Nanobody design against UPF0102 protein DD434_12625

The target is DD434_12625, a UPF0102 protein from Bacteroidota. The site spans an exposed stretch of strand and the helices and loops beside it, mixing hydrophobic side chains with charged and polar ones. The structures and binding outcomes described here are all computational predictions, not experimental measurements.

Target sequence: MDTNVDFGQKGEKLALDYLIEKKYLILETNYRSGKNEVDIIAKNSGEIVFVEVKTRSTDIFCEPESAVTKEKQRAIIKVANSYILKNNINEEARFDIIAIIRNESETKINHIINAFSPMPY

Starting nanobody: EVQLVESGGRLVRTGGSLRLSCAASGSSDSPATTGWFRQAPGKEREVVALIISSDGITWHADFVKGRFTISRDNAKNTVYLQMNSLKPEDTAVYYCAAVFGRGLREYWGQGTQVTVSS

This is the structural model for those sequences.
Amino acid sequence: MDTNVDFGQKGEKLALDYLIEKKYLILETNYRSGKNEVDIIAKNSGEIVFVEVKTRSTDIFCEPESAVTKEKQRAIIKVANSYILKNNINEEARFDIIAIIRNESETKINHIINAFSPMPY
Amino acid sequence: EVQLVESGGRLVRTGGSLRLSCAASGSSDSPATTGWFRQAPGKEREVVALIISSDGITWHADFVKGRFTISRDNAKNTVYLQMNSLKPEDTAVYYCAAVFGRGLREYWGQGTQVTVSS
């Protein structure tokens, strides 16, 4: 248990709970490859899923893709390629965003499946 | 070839305690995640508790409310589920499972029956 829990770390815990409740098999949390990191790696419905978690205190009108910068998307894709090659994974990759709005009155979870795509095949 | 063998399931009274064990053999790789699942008659299998190996984080389902604790003994290559304050609703077959990053391979034990009497 981290005694210095910040707002973002609580959001990552909520996202983890959410995915487990949805029957995702969690493979990694806070996985690093080089300088790049992805928040959660999971398996679901025959896919390997790379999840970035974004936590906010207020509603935001942003598109799912704009919630994660292009630079961050590229970093996540690099981690995904490295993980896939290292582990000889043949399943298709999926890139999701879990957006969490957490304030004093409520917590809302918005799971954006296929929030961004790697290069076309 | 990975093998998972559960043990420890038995009949206990409401309020009792029980420890389940899951011994793993047959792999030089460490699993990415190991955990306990359960299935009661007529119900779908549900996750009870997990250990995520990369950072040692444990996860427990809300319905066990701190009554169950998952732990790992690396020297024995064994994962445990300590079950306290047992209720009749905890009656189920308990399965140990592991998922590996390599090949996204899943392995399941045969299950051990836990029965909690009133």
């Amino acid at each position: 248990m981290d005694t210095n829990v910040d707002f973002g770390q609580k959001g990552e815990k909520l996202a983890l709970d959410y995915l487990i409740e949805k029957k995702y098999l969690i493979l990694e949390t806070n996985y690093r490859s080089g300088k790049n990191e992805v928040d959660i790696i999971a398996k679901n419905s025959g896919e390997i899923v790379f999840v970035e978690v974004k936590t906010r205190s207020t509603d935001i009108f942003c598109e799912p893709e704009s919630a994660v910068t292009k630079e961050k998307q590229r970093a996540i894709i690099k981690v995904a390629n490295s993980y896939i090659l290292k582990n000889n994974i043949n399943e298709e990759a999926r890139f999701d965003i879990i957006a969490i709005i957490r304030n004093e009155s409520e917590t809302k979870i918005n799971h954006i499946i296929n929030a961004f795509s790697p290069m076309p095949y | 070839e990975v093998q998972l063998v559960e043990s420890g399931g038995r009949l206990v009274r409401t309020g009792g305690s029980l420890r389940l064990s899951c011994a793993a053999s047959g792999s030089s790789d460490s699993p990415a995640t190991t955990g306990w699942f359960r299935q009661a008659p007529g119900k779908e299998r549900e996750v009870v508790a997990l250990i995520i190996s990369s950072d040692g984080i444990t996860w427990h389902a809300d319905f066990v409310k701190g009554r169950f604790t998952i732990s790992r003994d690396n020297a024995k290559n064994t994962v445990y589920l300590q079950m306290n304050s047992l209720k009749p609703e905890d009656t189920a077959v308990y399965y140990c499972a592991a998922v590996f990053g390599r090949g996204l391979r899943e392995y399941w034990g045969q299950g051990t029956q836990v029965t909690v009497s009133s």

Numbering is sequential along each chain and follows no antibody scheme. At the start, the binder's CDR1 lies against target Ile26 and Leu27. CDR2 reaches from target Glu28 and Thr29 to the helix bearing Asp17 and Ile20, while CDR3 covers the area around target Lys43 and Ile89. Each round changes one binder residue in the running best, initially the starting nanobody.

Round 1. Changing glutamate 106 to leucine in CDR3 is expected to reduce affinity sharply. The glutamate rests against target Leu25 and forms a salt bridge with target Lys43. Leucine cannot pair with that charge, a plausible cause, though the variant cannot be placed reliably on the target.

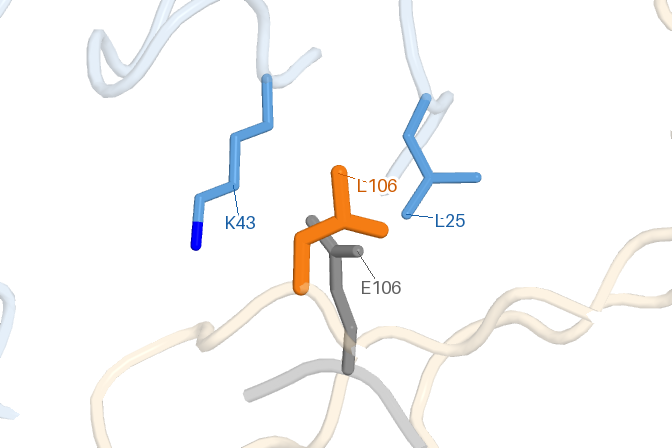
Glutamate 106 to leucine, with the old side chain in gray, the new one in orange, and target Leu25 and Lys43 in blue. The close-ups each come from a single predicted structure, whose polar contacts are dashed; only those that persist from model to model count as bonds in the text.

Round 2. Leucine 104 to tryptophan, also in CDR3, underperforms badly in silico. The leucine nestles among target Leu27, Lys43, Ile48, Ile89 and Glu91, and its backbone hydrogen-bonds to Lys43. No dependable binding geometry emerges with tryptophan, whose double ring may be too large for this space.

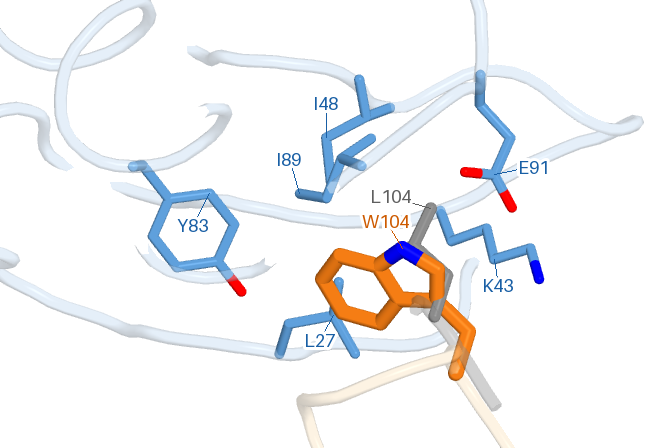
Leucine 104 to tryptophan among target Leu27, Lys43, Ile48, Tyr83, Ile89 and Glu91.

Round 3. Aspartate 55 to asparagine in CDR2 is expected to enhance affinity and joins the running best. Asparagine keeps the hydrogen bond to target Thr29 and adds one to that residue's backbone, probably because an amide can donate hydrogen bonds as well as accept them. Elsewhere, binder Glu106 loses its packing against target Leu25.

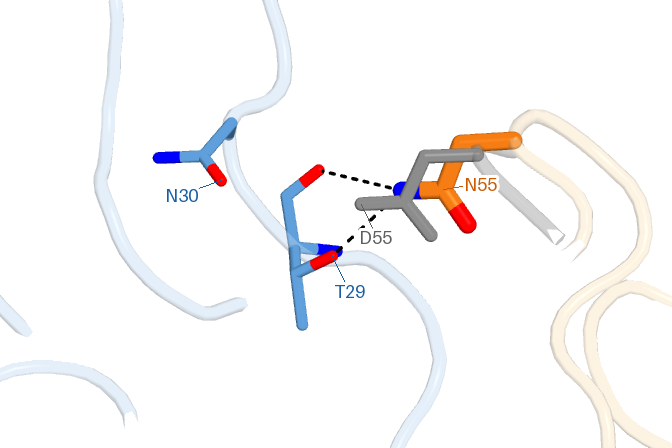
Aspartate 55 to asparagine beside target Thr29 and Asn30.

Round 4. With glycine 101 to isoleucine in CDR3, the design underperforms by a wide margin in silico. Glycine only grazes the target, whereas isoleucine presses against target Asn87 and Ile89. However, the backbones of binder Arg102 and Gly103 lose their hydrogen bonds to Asn87, and binder Thr33 loses one to the target Leu27 backbone. The added bulk seems to displace the loop, and new contacts with target Lys13 do not compensate.

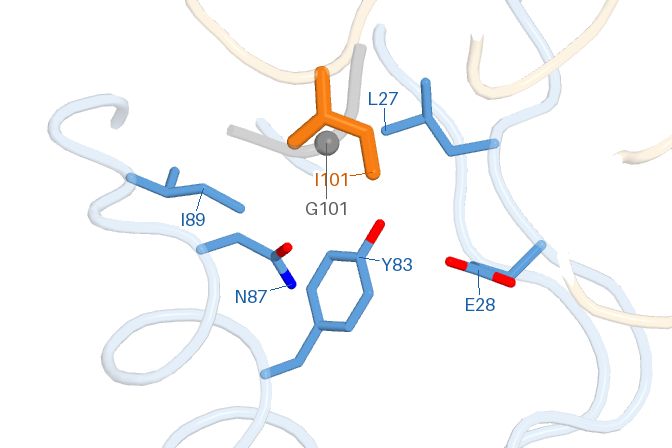
Glycine 101 to isoleucine near target Leu27, Tyr83, Asn87 and Ile89.

Round 5. Glycine 103 to glutamine in CDR3 leaves predicted affinity about the same and is not carried forward. The backbone-to-backbone hydrogen bond with target Asn87 survives, the new side chain lies against target Asn88, and binder Glu106 regains contact with target Leu25. The extra packing apparently adds little.

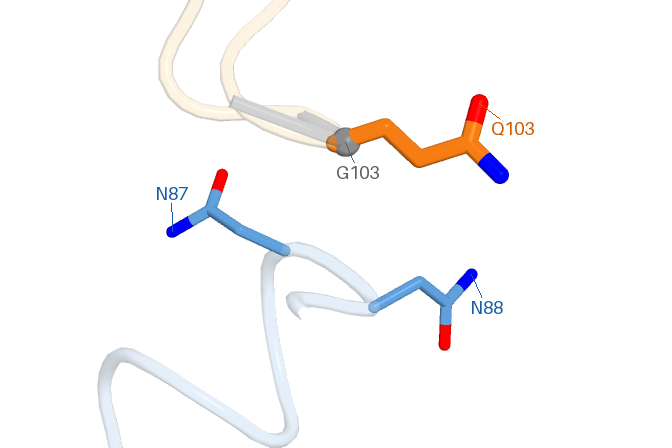
Glycine 103 to glutamine beside target Asn87 and Asn88.

Round 6. Glutamate 106 to glutamine is expected to reduce affinity greatly. The salt bridge to target Lys43 disappears, leaving only a faint contact with target Leu25. Glutamine has nearly the same shape as glutamate, so this result, with the leucine of round 1, points to the negative charge as the important feature.

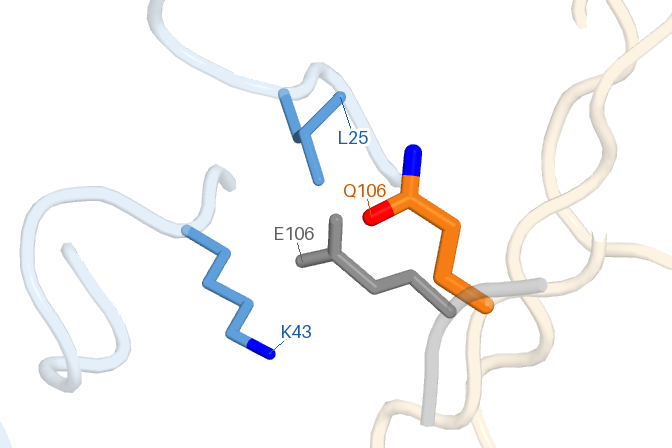
Glutamate 106 to glutamine with target Leu25 and Lys43.

Round 7. Asparagine 55 to valine underperforms severely in silico. Valine's branched, nonpolar side chain cannot replace the hydrogen bonds to target Thr29, which both aspartate and asparagine engage. That is a likely explanation, but the modelled complex is too uncertain to confirm it.

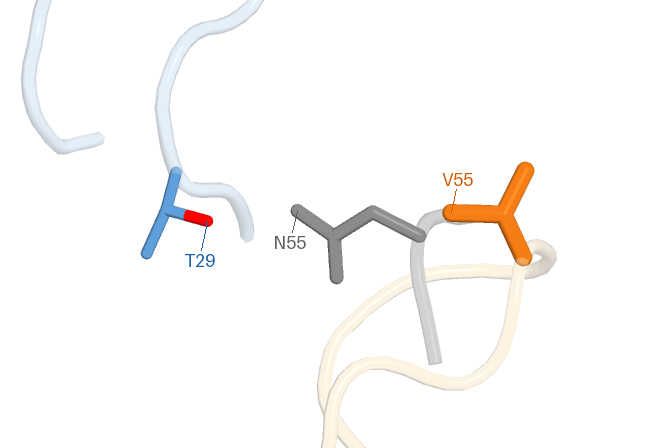
Asparagine 55 to valine next to target Thr29.

Round 8. In CDR3, valine 99 to glutamate is expected to reduce affinity substantially. Valine sits against target Leu25 and Leu27, while glutamate keeps only the Leu27 contact. The salt bridge from binder Glu106 to target Lys43 also breaks. A carboxylate is probably costly to bury on this hydrophobic patch.

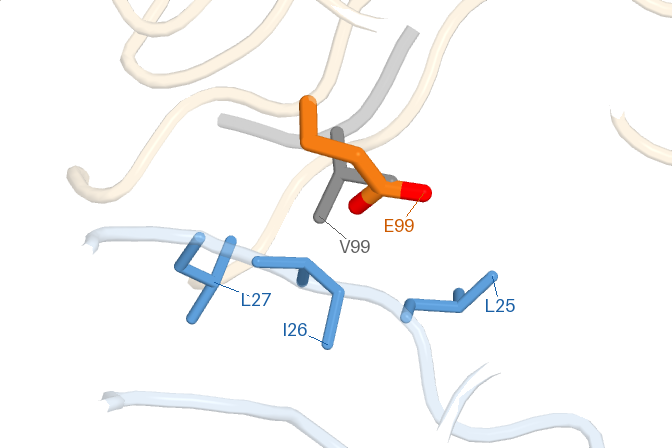
Valine 99 to glutamate alongside target Leu25, Ile26 and Leu27.

Round 9. Tryptophan 59 to glutamate in CDR2 underperforms in silico. Tryptophan covers target Ile20 and donates a hydrogen bond to target Asp17, an acid that glutamate would tend to repel. The nanobody adopts a different pose, in which Glu59 forms a salt bridge with target Lys70, outside the original site.

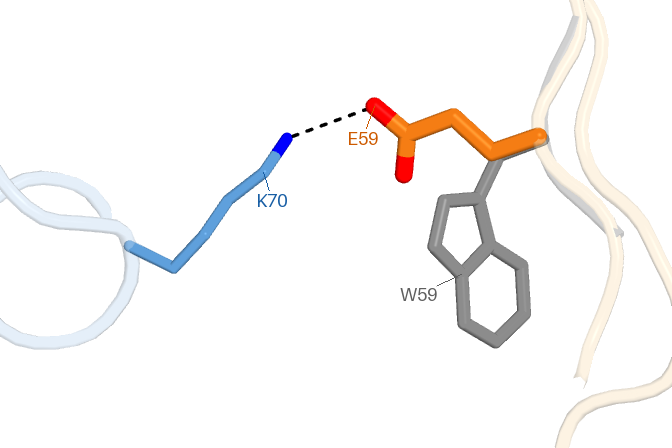
Tryptophan 59 to glutamate near target Lys70, with the old binder laid onto the new pose.

Round 10. Serine 54 to arginine in CDR2 outperforms the running best in silico and is carried forward alongside Asn55. Serine's hydrogen bond to target Glu28 gives way to a salt bridge, and the long side chain lies along target Glu28 and Tyr31. Binder Leu50 and Ile52 gain packing against target Ile26 and Glu28, respectively. Together these gains appear to outweigh the nearby positive charge of target Lys86.

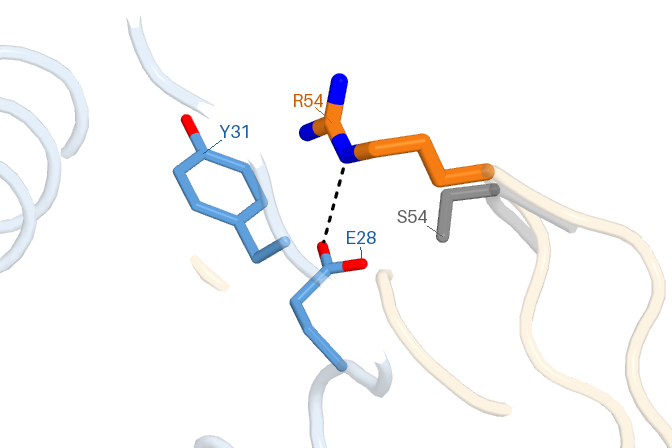
Serine 54 to arginine with target Glu28 and Tyr31.

Round 11. Glycine 101 to isoleucine, now in the presence of Arg54, is again expected to reduce affinity steeply. Isoleucine meets target Asn87 and Ile89 as before, and hydrogen bonds are again lost from binder Arg102 to target Asn87 and from binder Thr33 to target Leu27. The repeat suggests that the loop has little room here.

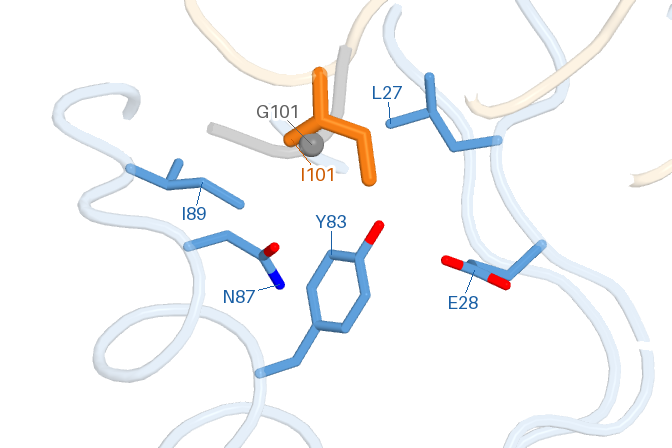
Glycine 101 to isoleucine amid target Leu27, Glu28, Tyr83, Asn87 and Ile89.

Round 12. Threonine 58 to leucine in CDR2 underperforms heavily in silico. Neither residue makes lasting contact with the target, so direct contacts do not explain the result. The effect may be indirect: binder Ala32, Leu50 and Ile52 lose contact with target Leu27, Ile26 and Thr29, respectively, while other CDR2 contacts form.

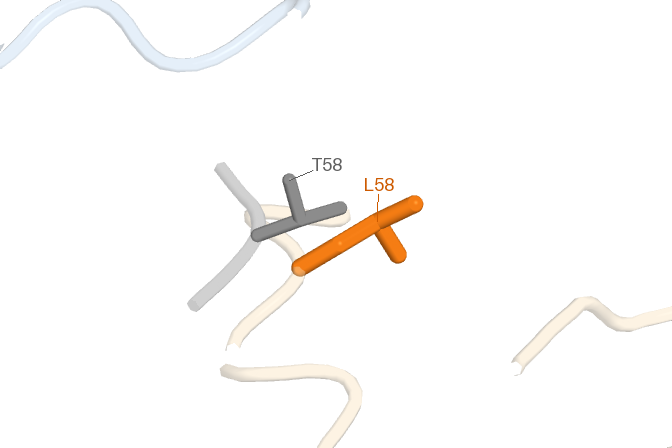
Threonine 58 to leucine, with no target residue near enough to be drawn.

Round 13. With threonine 33 to methionine in CDR1, predicted affinity holds roughly steady, and the running best keeps threonine. Hydrogen bonds to the backbone of target Ile26 and Leu27 are exchanged for nonpolar contact with target Leu25 and Ile26, apparently an even trade.

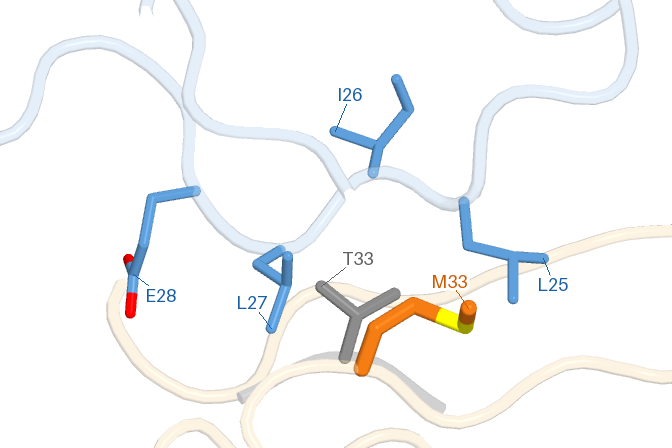
Threonine 33 to methionine along target Leu25, Ile26, Leu27 and Glu28.

Round 14. Leucine 104 to valine is expected to reduce affinity by a large margin. Valine still touches target Leu27, Lys43, Ile48 and Ile89, but loses the Glu91 contact and the backbone hydrogen bond to Lys43. Binder Glu106 loses its salt bridge too, suggesting that the shorter side chain alters how CDR3 is seated.

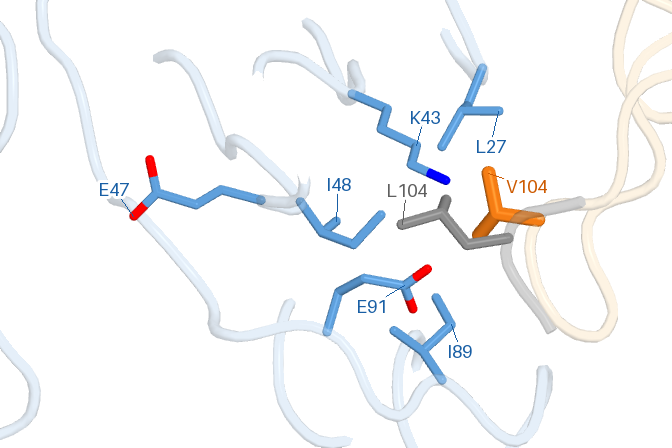
Leucine 104 to valine among target Leu27, Lys43, Ile48, Ile89 and Glu91.

Round 15. Glycine 103 to histidine performs on a par with the running best in silico and is not kept. Histidine preserves the backbone bond to target Asn87, leans on target Asn88 and hydrogen-bonds to its backbone. As with glutamine, added side-chain contacts here bring no clear predicted benefit.

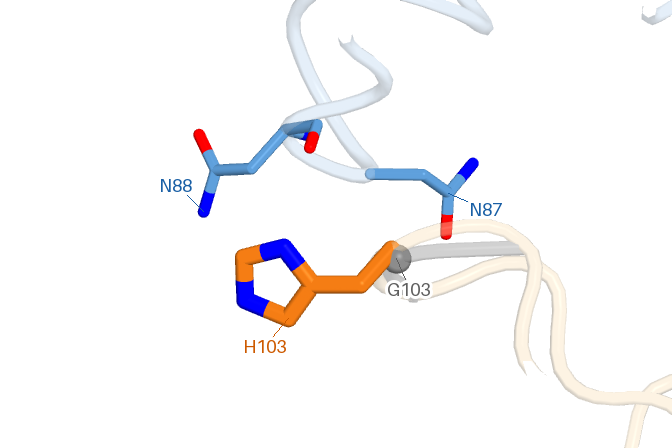
Glycine 103 to histidine beside target Asn87 and Asn88.

Round 16. Leucine 104 to phenylalanine is expected to leave affinity essentially unchanged, so leucine stays. The ring retains all of leucine's contacts and also reaches target Glu47. The pocket thus seems to accept an aromatic residue within a size range that excludes both valine and tryptophan.

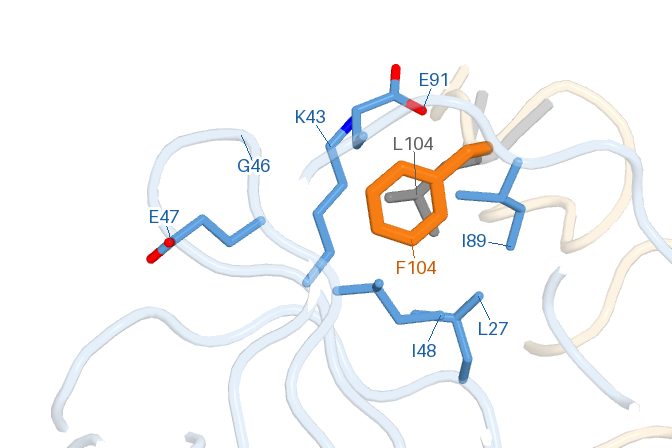
Leucine 104 to phenylalanine among target Leu27, Lys43, Glu47, Ile48, Ile89 and Glu91.

Round 17. Alanine 32 to valine in CDR1 underperforms in silico. Both residues contact target Leu27, but with valine, binder Arg102 loses its backbone hydrogen bond to target Asn87 and binder Leu104 loses touch with target Glu91. The extra bulk may nudge CDR3 out of position.

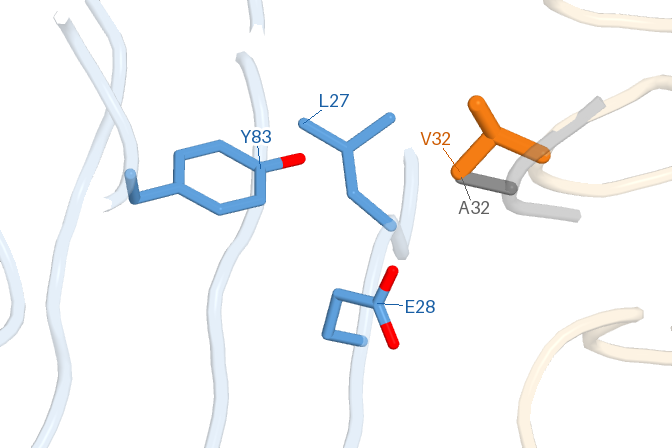
Alanine 32 to valine near target Leu27, Glu28 and Tyr83.

Round 18. Arginine 54 to tyrosine is expected to reduce affinity strongly. Tyrosine cannot reproduce the salt bridge with target Glu28, and the variant has no trustworthy placement. Since uncharged serine does support a modelled complex, the bulky, rigid ring may be a problem in addition to the lost charge.

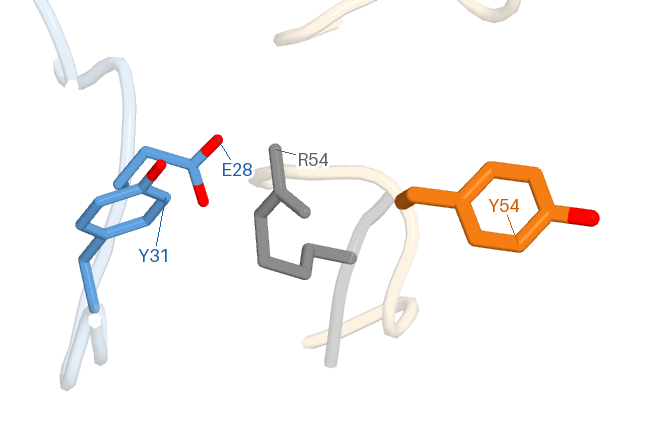
Arginine 54 to tyrosine with target Glu28 and Tyr31.

Round 19. Isoleucine 57 to leucine in CDR2 makes no appreciable difference in silico and is not adopted. Isoleucine only brushes target Thr29, and leucine is similarly peripheral to target Leu16 and Thr29. Binder Arg54 gains hydrogen bonds to the backbone of target Thr29 and Asn30, while binder Leu50 loses contact with target Ile26.

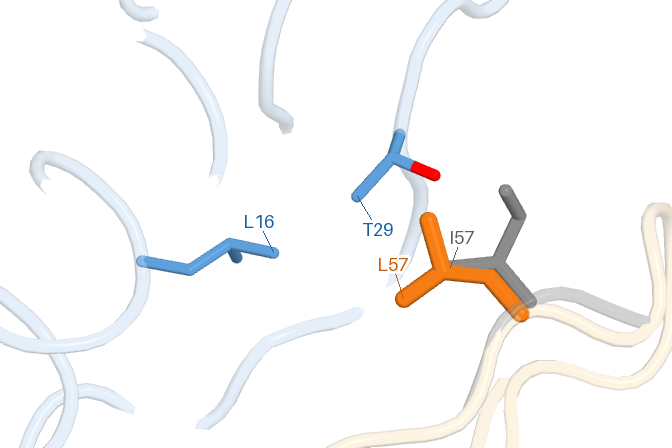
Isoleucine 57 to leucine near target Leu16 and Thr29.

The overall best is the round 10 design, which combines aspartate 55 to asparagine with serine 54 to arginine and far outperforms the starting nanobody in silico. Its interface is predicted with confidence.

Final nanobody: EVQLVESGGRLVRTGGSLRLSCAASGSSDSPATTGWFRQAPGKEREVVALIISRNGITWHADFVKGRFTISRDNAKNTVYLQMNSLKPEDTAVYYCAAVFGRGLREYWGQGTQVTVSS

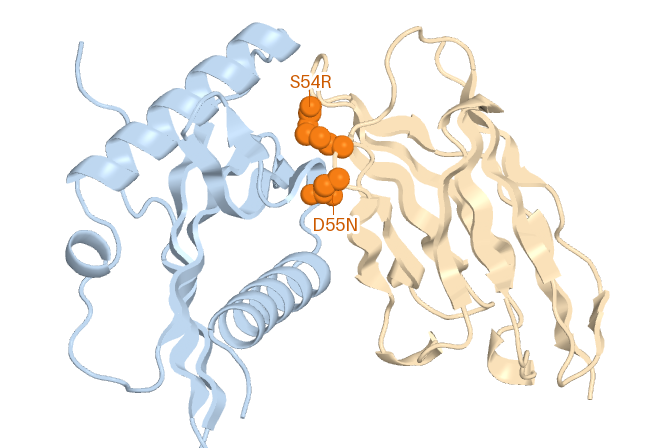
The whole final complex, with the target in pale blue, the binder in pale orange, and the changed side chains Arg54 and Asn55 as orange spheres.

In CDR2, the predictions favor a long, positive side chain at binder position 54 to pair with target Glu28, and an amide at 55 to hydrogen-bond with target Thr29 and its backbone. They also favor keeping tryptophan at 59 against target Asp17 and Ile20. In CDR3, they favor a hydrophobic residue such as valine at 99 over target Leu25 and Leu27, leucine or phenylalanine at 104 in the pocket by target Ile48 and Ile89, and a negative charge at 106 for target Lys43. Binder positions 33, 57 and 103 tolerate the changes tried, without gain.

The predictions disfavor added bulk at binder Ala32 and Gly101, where larger residues cost CDR3 backbone hydrogen bonding to target Asn87. They also argue against glutamate at 59 or 99, tyrosine at 54, valine at 55, valine or tryptophan at 104, and a neutral residue at 106. Even binder Thr58, which has no steady partner on the target, is predicted to be far better kept than changed to leucine.